Designing a nanobody against a PilZ domain-containing protein

The target is a PilZ domain-containing protein from Planctomycetota, and the sequence used here may be just one domain of it.

Target sequence: MKVKENDSDKRSNARLDLSLEISLPDQNGKTINISASGVYFEVITNDICAFAIGTTHPVKIAAITNTPGFEERKIRLNGNGCIVRSDIKEVTNRGNKLCIALKFKDVLGIVPNDI

Starting nanobody sequence: QVQLVESGGGLVQAGGSLRLSCAASRSDAIIYIMGWYRQAPGKQRELVADITGRDYLNYADSVKGRFTIARDNAKNTAYLQMNSLKPEDTAVYYCNALILGDSLENLWGQGTQVTVSS

Computed backbone of the complex, before any changes:
């Protein structure tokens, strides 16, 4: 059974596949959630101090919006944020898995992705 | 919860003009994209125009030069000025917005009928 939407709410929640790029060497994070004020993400790193509370990072978030019946819309959000929480969740042979909360310093900018 | 409120549709003779409005109900959400899609009977919904951020405009080829999209950020409102209307423009026009509040959401308005008579 499909999720029903009425005409006044012909929205579907954007199911977002988010990838968070952080301007530290060789590191990509996986976004857990995002709001207007911040992002919660995971990263694997051998440099825990690079993600210490109080550090500031450029943030690039690639998102894909999926609306039934339409092509995917790809967008990129950019800005800067400050780490407010960093927890070690798992130690692996490839590095430490951190779960990080990052508060945005400013409203993230948007550009359309090129095709 | 953010809602989109549409207005401005109606009946107009070919060659005439209409202006559609779409207002977001909540002033504290960040609106990244606003625009219009339209759906004529028996056809798929198609993009008409949108504005991404401040400066990135996109128009369907069929409306370029006739339709203009603009955004009033103080009112969280987008406008679609539709000039030189043709019977082929007859459709239900749906406002669409990509909004970041408590989460990133892709929202649709209720739709407004535009009918262009010959």
């Amino acid at each position: 059974m499909k999720v029903k939407e009425n005409d006044s709410d012909k929205r579907s929640n954007a199911r977002l596949d988010l990838s968070l790029e952080i301007s530290l060497p060789d590191q990509n994070g996986k976004t857990i959630n995002i709001s207007a004020s911040g992002v919660y993400f995971e990263v694997i790193t051998n440099d825990i101090c690079a993600f210490a509370i109080g550090t500031t990072h450029p943030v690039k978030i690639a998102a894909i919006t999926n609306t039934p019946g339409f092509e995917e819309r790809k967008i990129r959000l950019n800005g800067n944020g400050c780490i407010v929480r960093s927890d070690i969740k798992e130690v692996t042979n490839r590095g430490n898995k951190l779960c990080i909360a990052l508060k945005f310093k400013d409203v993230l900018g948007i550009v359309p992705n090129d095709i | 919860q953010v809602q989109l409120v549409e207005s401005g549709g109606g009946l107009v003779q070919a060659g005439g003009s209409l202006r559609l409005s779409c207002a977001a109900s909540r002033s504290d959400a960040i609106i990244y994209i606003m625009g219009w899609y339209r759906q004529a009977p028996g056809k798929q919904r198609e993009l008409v125009a949108d504005i991404t951020g401040r400066d990135y405009l996109n128009y369907a080829d069929s409306v370029k030069g006739r339709f203009t999209i603009a955004r009033d950020n103080a009112k969280n409102t987008a406008y679609l000025q539709m000039n030189s209307l043709k019977p082929e423009d007859t459709a239900v026009y749906y406002c669409n917005a990509l909004i970041l509040g408590d989460s990133l959401e892709n929202l649709w308005g209720q739709g407004t009928q535009v009918t262009v008579s010959s």

The site on the target combines strand residues, including Ile34, Ala63, Thr65, Arg73, Ile75, Leu77 and Ile110 to Pro112, with loop residues, including Ser12 to Leu18, Ala36, Thr67 and Phe70. All structures and binding outcomes here are computed, and none comes from an assay.

Each round mutates the parent sequence, meaning the best nanobody so far, and is judged against it. Numbering runs sequentially along each chain, without an antibody numbering scheme.

Round 1. With Leu104→Ala, the parent sequence is predicted to remain the better binder by a wide margin. This CDR3 leucine only grazes target Ile34 and Ala63, yet the alanine variant has no reliable placement on the target. Such light contacts do not explain the loss, though the larger side chain may help seat the loop.

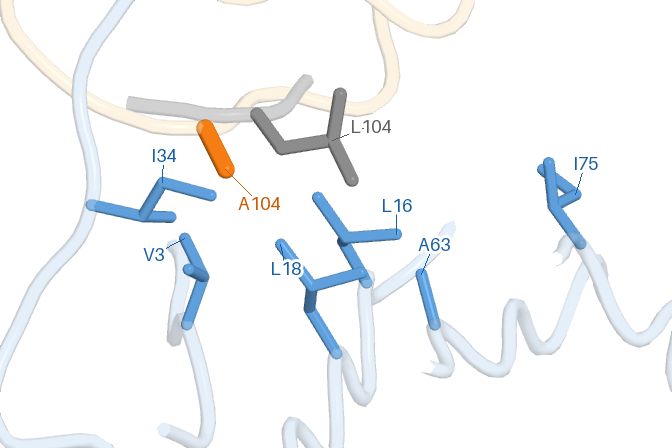
Leu104→Ala near target Leu16, Ile34 and Ala63, with the old side chain gray, the new one orange and target residues blue. Here and below, any dashes link polar atoms that lie close in one sampled model; a bond that most other predictions lack is treated as absent in the text.

Round 2. Ala29→Val + Leu98→Tyr is a probable improvement. In CDR3, Leu98 rests against target Ile75, whereas Tyr98 lies against target Leu16 and Thr65 and hydrogen-bonds to Thr67, including its backbone. A ring with a hydroxyl plausibly suits this partly polar patch. In CDR1, Val29 adds a faint touch on target Ala36. The nanobody also shifts, so credit cannot be divided. Both mutations enter the parent sequence.

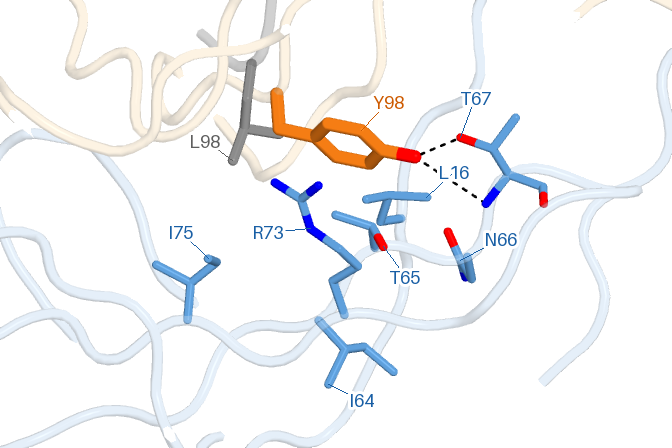
Leu98→Tyr among target Leu16, Thr65, Thr67 and Ile75.

Round 3. Upon Asp50→Tyr, the complex is predicted to form less readily. Asp50 in CDR2 makes a salt bridge with target Arg73, while the tyrosine finds no lasting partner and the nanobody binds in a different orientation. The charge pair probably helps position it, so the aspartate stays.

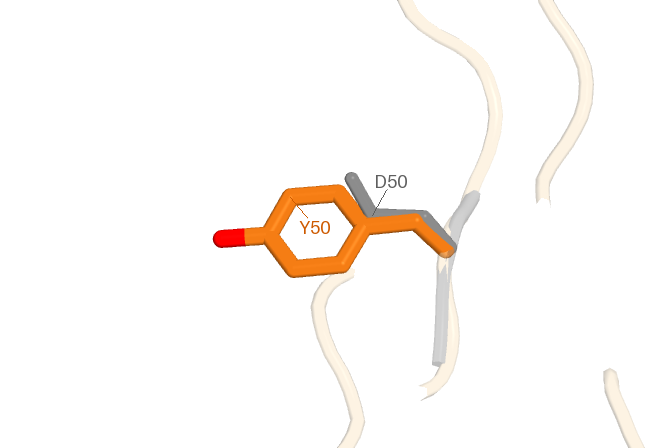
Asp50→Tyr, with the old binder laid onto the new pose and no target residue close enough to draw.

Round 4. Asp28→Glu + Ile30→Pro reduces predicted binding. Both sit in CDR1. Asp28 brushes target Ala36, a contact the glutamate does not hold. Proline keeps Ile30's contact with target Ala36 but trades Leu108 for Val107. Farther off, binder Ser103 loses its hydrogen bond to target Arg15. Proline's rigidity may disturb the loop, but either mutation could be responsible, and neither is kept.

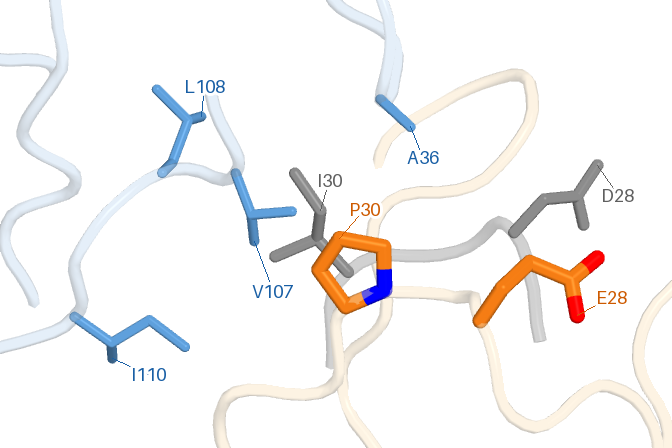
Asp28→Glu + Ile30→Pro beside target Ala36, Val107 and Leu108.

Round 5. The Leu107→Asn variant is predicted to be a far worse binder than the parent sequence. Leu107 in CDR3 leans on target Asn13, and the asparagine loses that contact. As the nanobody shifts, its Tyr98 also lets go of target Leu16 and the Thr67 backbone. The leucine seems to support neighboring contacts, and it remains in place.

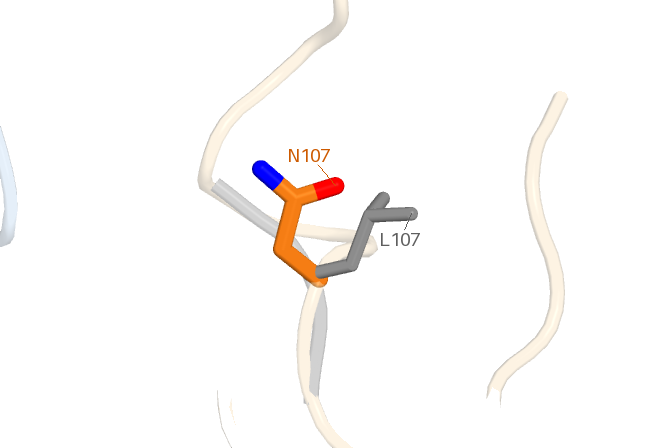
Leu107→Asn, with the old binder laid onto the new pose and no target residue within drawing range.

Round 6. The Ile33→Val + Leu104→Phe variant performs far worse than the parent sequence in the prediction. In the parent, CDR1's Ile33 contacts target Ile75, while Leu104 pairs backbone to backbone with target Leu16 and nestles against Leu16, Leu20 and Ile34. The variant has no dependable bound structure, so the shorter valine and bulkier phenylalanine cannot be judged separately. Both are dropped.

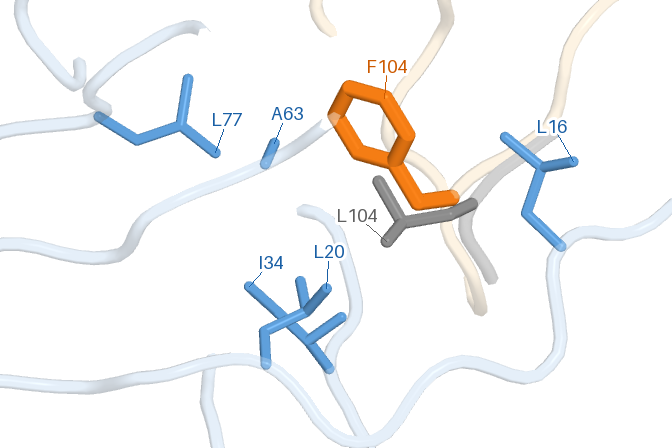
Leu104→Phe near target Leu16, Leu20 and Ile34, with the variant laid onto the earlier design's pose.

Round 7. With Tyr98→His + Leu107→Tyr, the parent sequence is expected to remain the better binder. His98 hydrogen-bonds to target Thr65 and Thr67 but gives up the tyrosine's contact with Leu16. Tyr107 fails to hold target Asn13, and the nanobody shifts, pulling its Leu100 off target Ser35 and Ala36. The new polar contacts apparently do not repay the lost packing, though neither mutation is isolated.

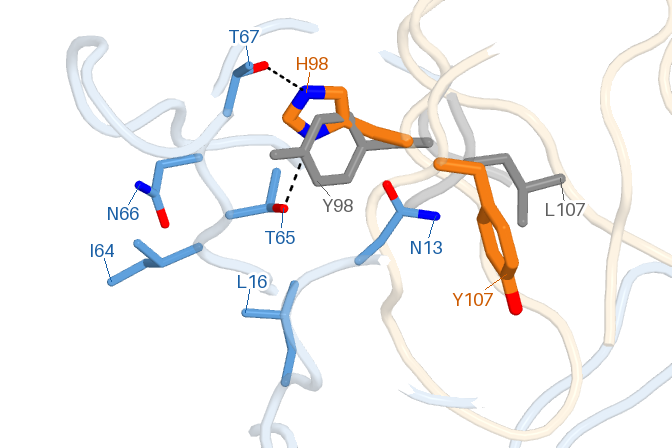
Tyr98→His + Leu107→Tyr with target Asn13, Leu16, Thr65 and Thr67.

Round 8. Leu100→Gln + Ser103→Trp is a probable impairment, and a large one. In the parent's CDR3, Leu100 covers target Ile34 to Ala36, and Ser103 touches and hydrogen-bonds to target Arg15. The variant cannot be placed with confidence. A polar glutamine may suit that largely nonpolar patch poorly, or tryptophan may be too bulky. Neither carries forward.

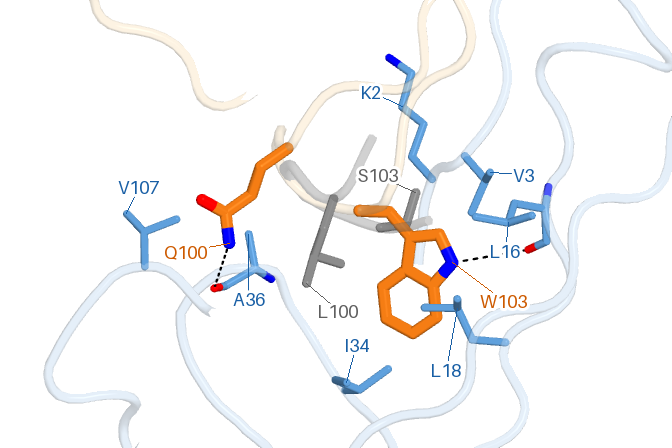
Leu100→Gln + Ser103→Trp near target Leu16, Leu18, Ile34 and Ala36.

Round 9. Upon Asn58→Asp + Asn106→Asp, the modelled complex forms far less readily. Asn58 in CDR2 lightly touches target Arg73, and Asn106 in CDR3 makes a backbone hydrogen bond with target Ala14. Aspartate could in principle keep both, so these contacts do not explain why no trustworthy pose emerges. The added negative charge is one suspect, and both asparagines stay.

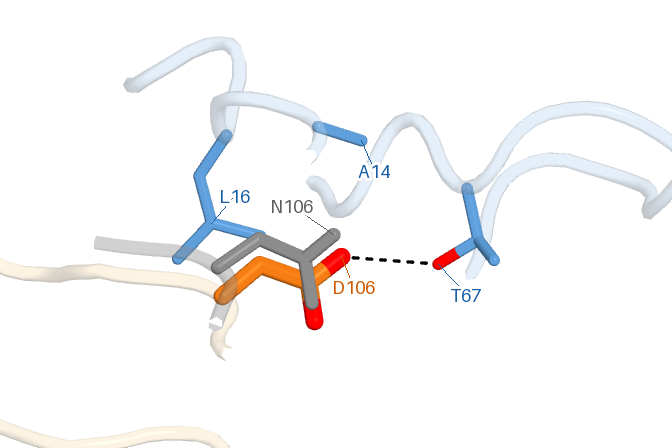
Asn106→Asp beside target Ala14, Leu16 and Thr67.

Round 10. Tyr32→Asn + Tyr56→Phe sharply reduces predicted binding. Tyr32 in CDR1 sits against a hydrophobic patch of target Ala63, Ile75, Leu77 and Ile110, of which asparagine reaches only Ile75. In CDR2, Phe56 keeps target Val111 and Pro112 but loses Ile115, and the nanobody shifts. A small polar residue on that patch is a plausible, unproven cause. The pair is discarded.

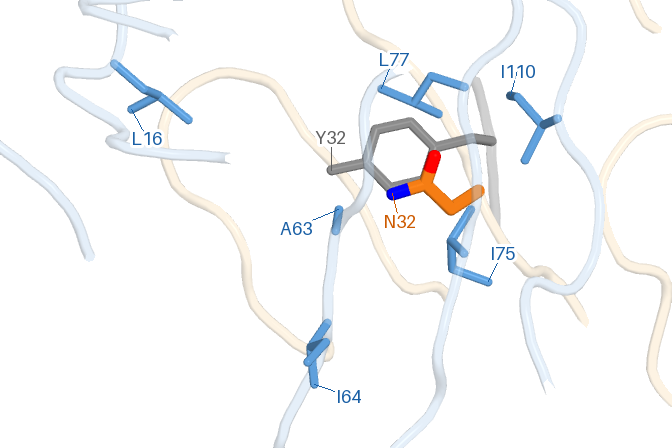
Tyr32→Asn facing target Ala63, Ile75, Leu77 and Ile110.

Round 11. The Tyr32→Leu + Ser103→Leu variant is predicted to be a better binder than the parent sequence. Leu32 gives up target Ala63 but retains Ile75, Leu77 and Ile110, suggesting that this patch needs nonpolar surface more than an aromatic ring. Leu103 still lies against target Arg15, without serine's hydrogen bond, and binder Ile33 gains contact with target Arg73. The benefit belongs to the pair, which joins the parent sequence.

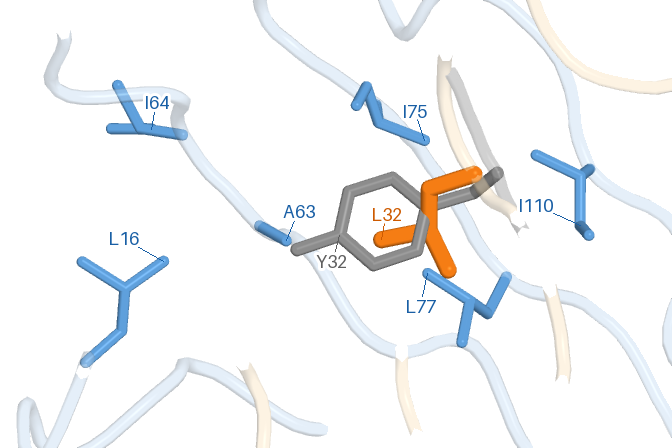
Tyr32→Leu against target Ile75, Leu77 and Ile110.

Round 12. The Thr52→Ile + Leu103→Pro variant is expected to perform worse than the parent sequence. In CDR2, isoleucine exchanges threonine's hydrogen bond to target Arg73 for broader packing across Ile75 and Ile110 to Pro112. Pro103 loses target Arg15, and binder Tyr98 and Leu100 also shed contacts. Proline may distort CDR3, though this pair alone cannot show that. The parent is unchanged.

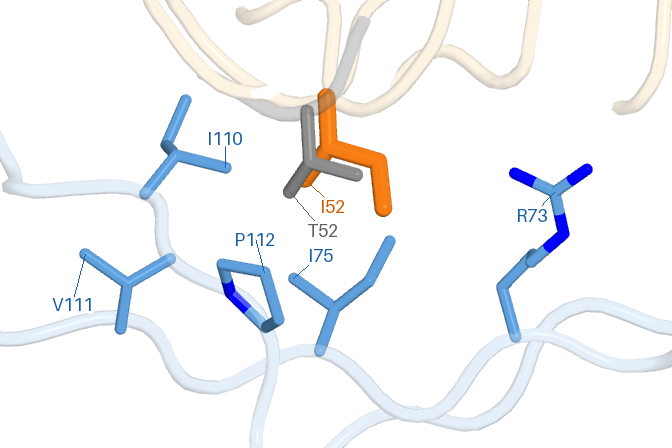
Thr52→Ile among target Arg73, Ile75, Ile110 and Pro112.

Round 13. With Thr52→Ile alone, the parent sequence is roughly matched in predicted binding. New packing on target Ile75 and Val111 seems to offset losing the Arg73 hydrogen bond and binder Leu32's contact with target Ile75. This points to proline as the likely problem in the previous round. Thr52 is retained.

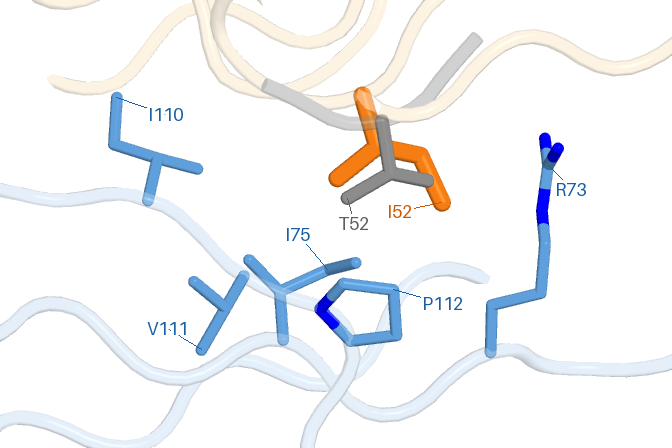
Thr52→Ile beside target Arg73, Ile75, Val111 and Pro112.

Round 14. Leu104→Tyr is a probable improvement. In the current parent, Leu104 contacts only target Leu16. Tyrosine preserves that packing and the backbone pairing, spreads over target Asp17, Leu18, Leu20 and Ala63, and hydrogen-bonds to the backbone of target Ile64. Filling this mostly hydrophobic space while finding a polar partner likely outweighs binder Leu100's loss of target Ala36. Tyr104 enters the parent sequence.

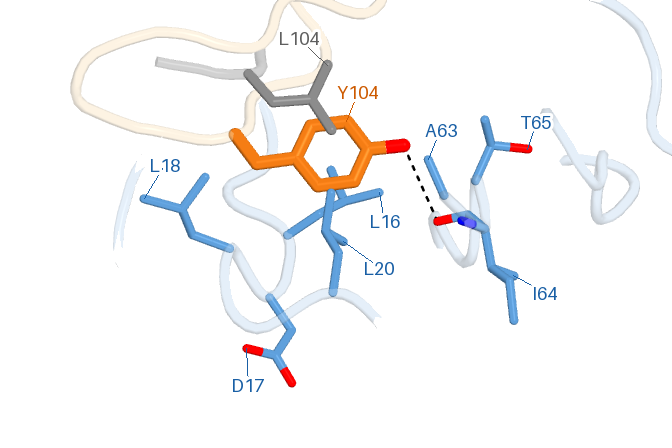
Leu104→Tyr surrounded by target Leu16, Asp17, Leu18, Leu20, Ala63 and Ile64.

Round 15. Upon Tyr56→Trp + Gly101→Asp, the complex is predicted to form much less readily. Trp56 keeps target Val111 and Pro112 but loses Ile115. Gly101 in CDR3 skims target Leu18 and Ile34, while aspartate holds no contact. The nanobody shifts, and its Tyr104 loses the backbone pairing with target Leu16. A charge beside hydrophobic residues, or the loss of glycine's flexibility, could be responsible, as could the larger ring. Neither mutation is kept.

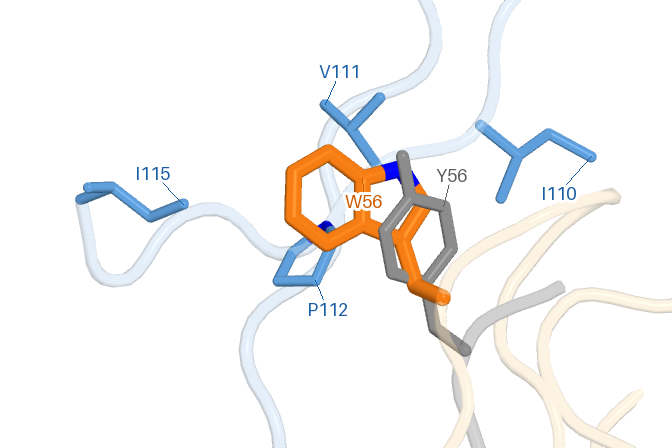
Tyr56→Trp next to target Val111, Pro112 and Ile115.

Round 16. Tyr104→Phe reduces predicted binding. The ring still meets target Asp17, Leu20 and Ala63, but the hydrogen bond to Ile64 disappears, along with the Leu16 backbone pairing and the packing on Leu16 and Leu18. Since only a hydroxyl is removed, that group probably anchors the ring and its loop. Tyrosine stays.

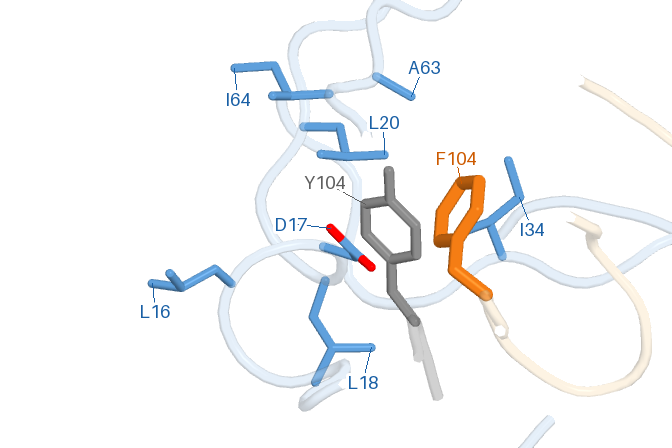
Tyr104→Phe among target Leu16, Asp17, Leu20, Ala63 and Ile64.

The best design overall comes from round 14 and carries Ala29→Val + Tyr32→Leu + Leu98→Tyr + Ser103→Leu + Leu104→Tyr. It is predicted to bind far better than the starting nanobody, with a confidently modelled interface.

Final nanobody sequence: QVQLVESGGGLVQAGGSLRLSCAASRSDVIILIMGWYRQAPGKQRELVADITGRDYLNYADSVKGRFTIARDNAKNTAYLQMNSLKPEDTAVYYCNAYILGDLYENLWGQGTQVTVSS

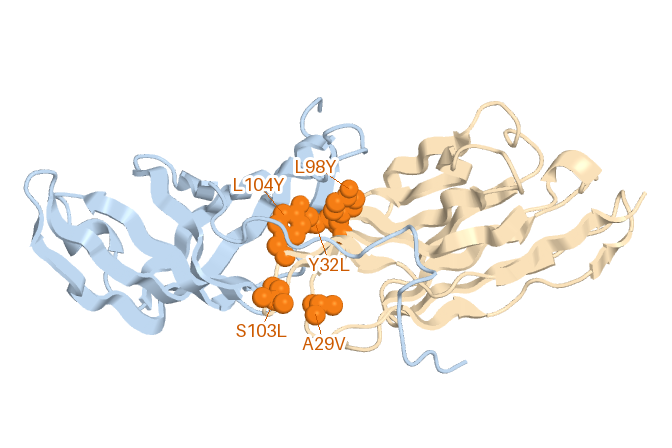
The whole final complex, with the target pale blue, the binder pale orange and side chains that differ from the start as orange spheres.

Against this target, the predictions favor a CDR3 that pairs its backbone with target Ala14 and Leu16 and offers tyrosines that both pack and hydrogen-bond. The clearest case is binder Tyr104, which reaches the target's Ile64 backbone. Binder Tyr98, bonded to target Thr67, is supported only in combination with other mutations. Around them, the favored binder has leucines at 100, 103 and 107.

Elsewhere on the binder, the predictions favor nonpolar side chains at 30, 32 and 33 over the target's hydrophobic strand face, Asp50 opposite target Arg73, and Tyr56 along target Val111, Pro112 and Ile115. Position 52 accepts threonine or isoleucine. The framework residues Tyr37, Arg45 and Trp108 contact target Phe70 but go untested.

The predictions disfavor shrinking binder position 104 or removing its hydroxyl, giving up the Asp50 salt bridge, asparagine at 107 and, by inference, proline at 103. Polar replacements at 32 and 100 and aspartates at 58, 101 and 106 also warrant caution, although each is tested only as part of a pair.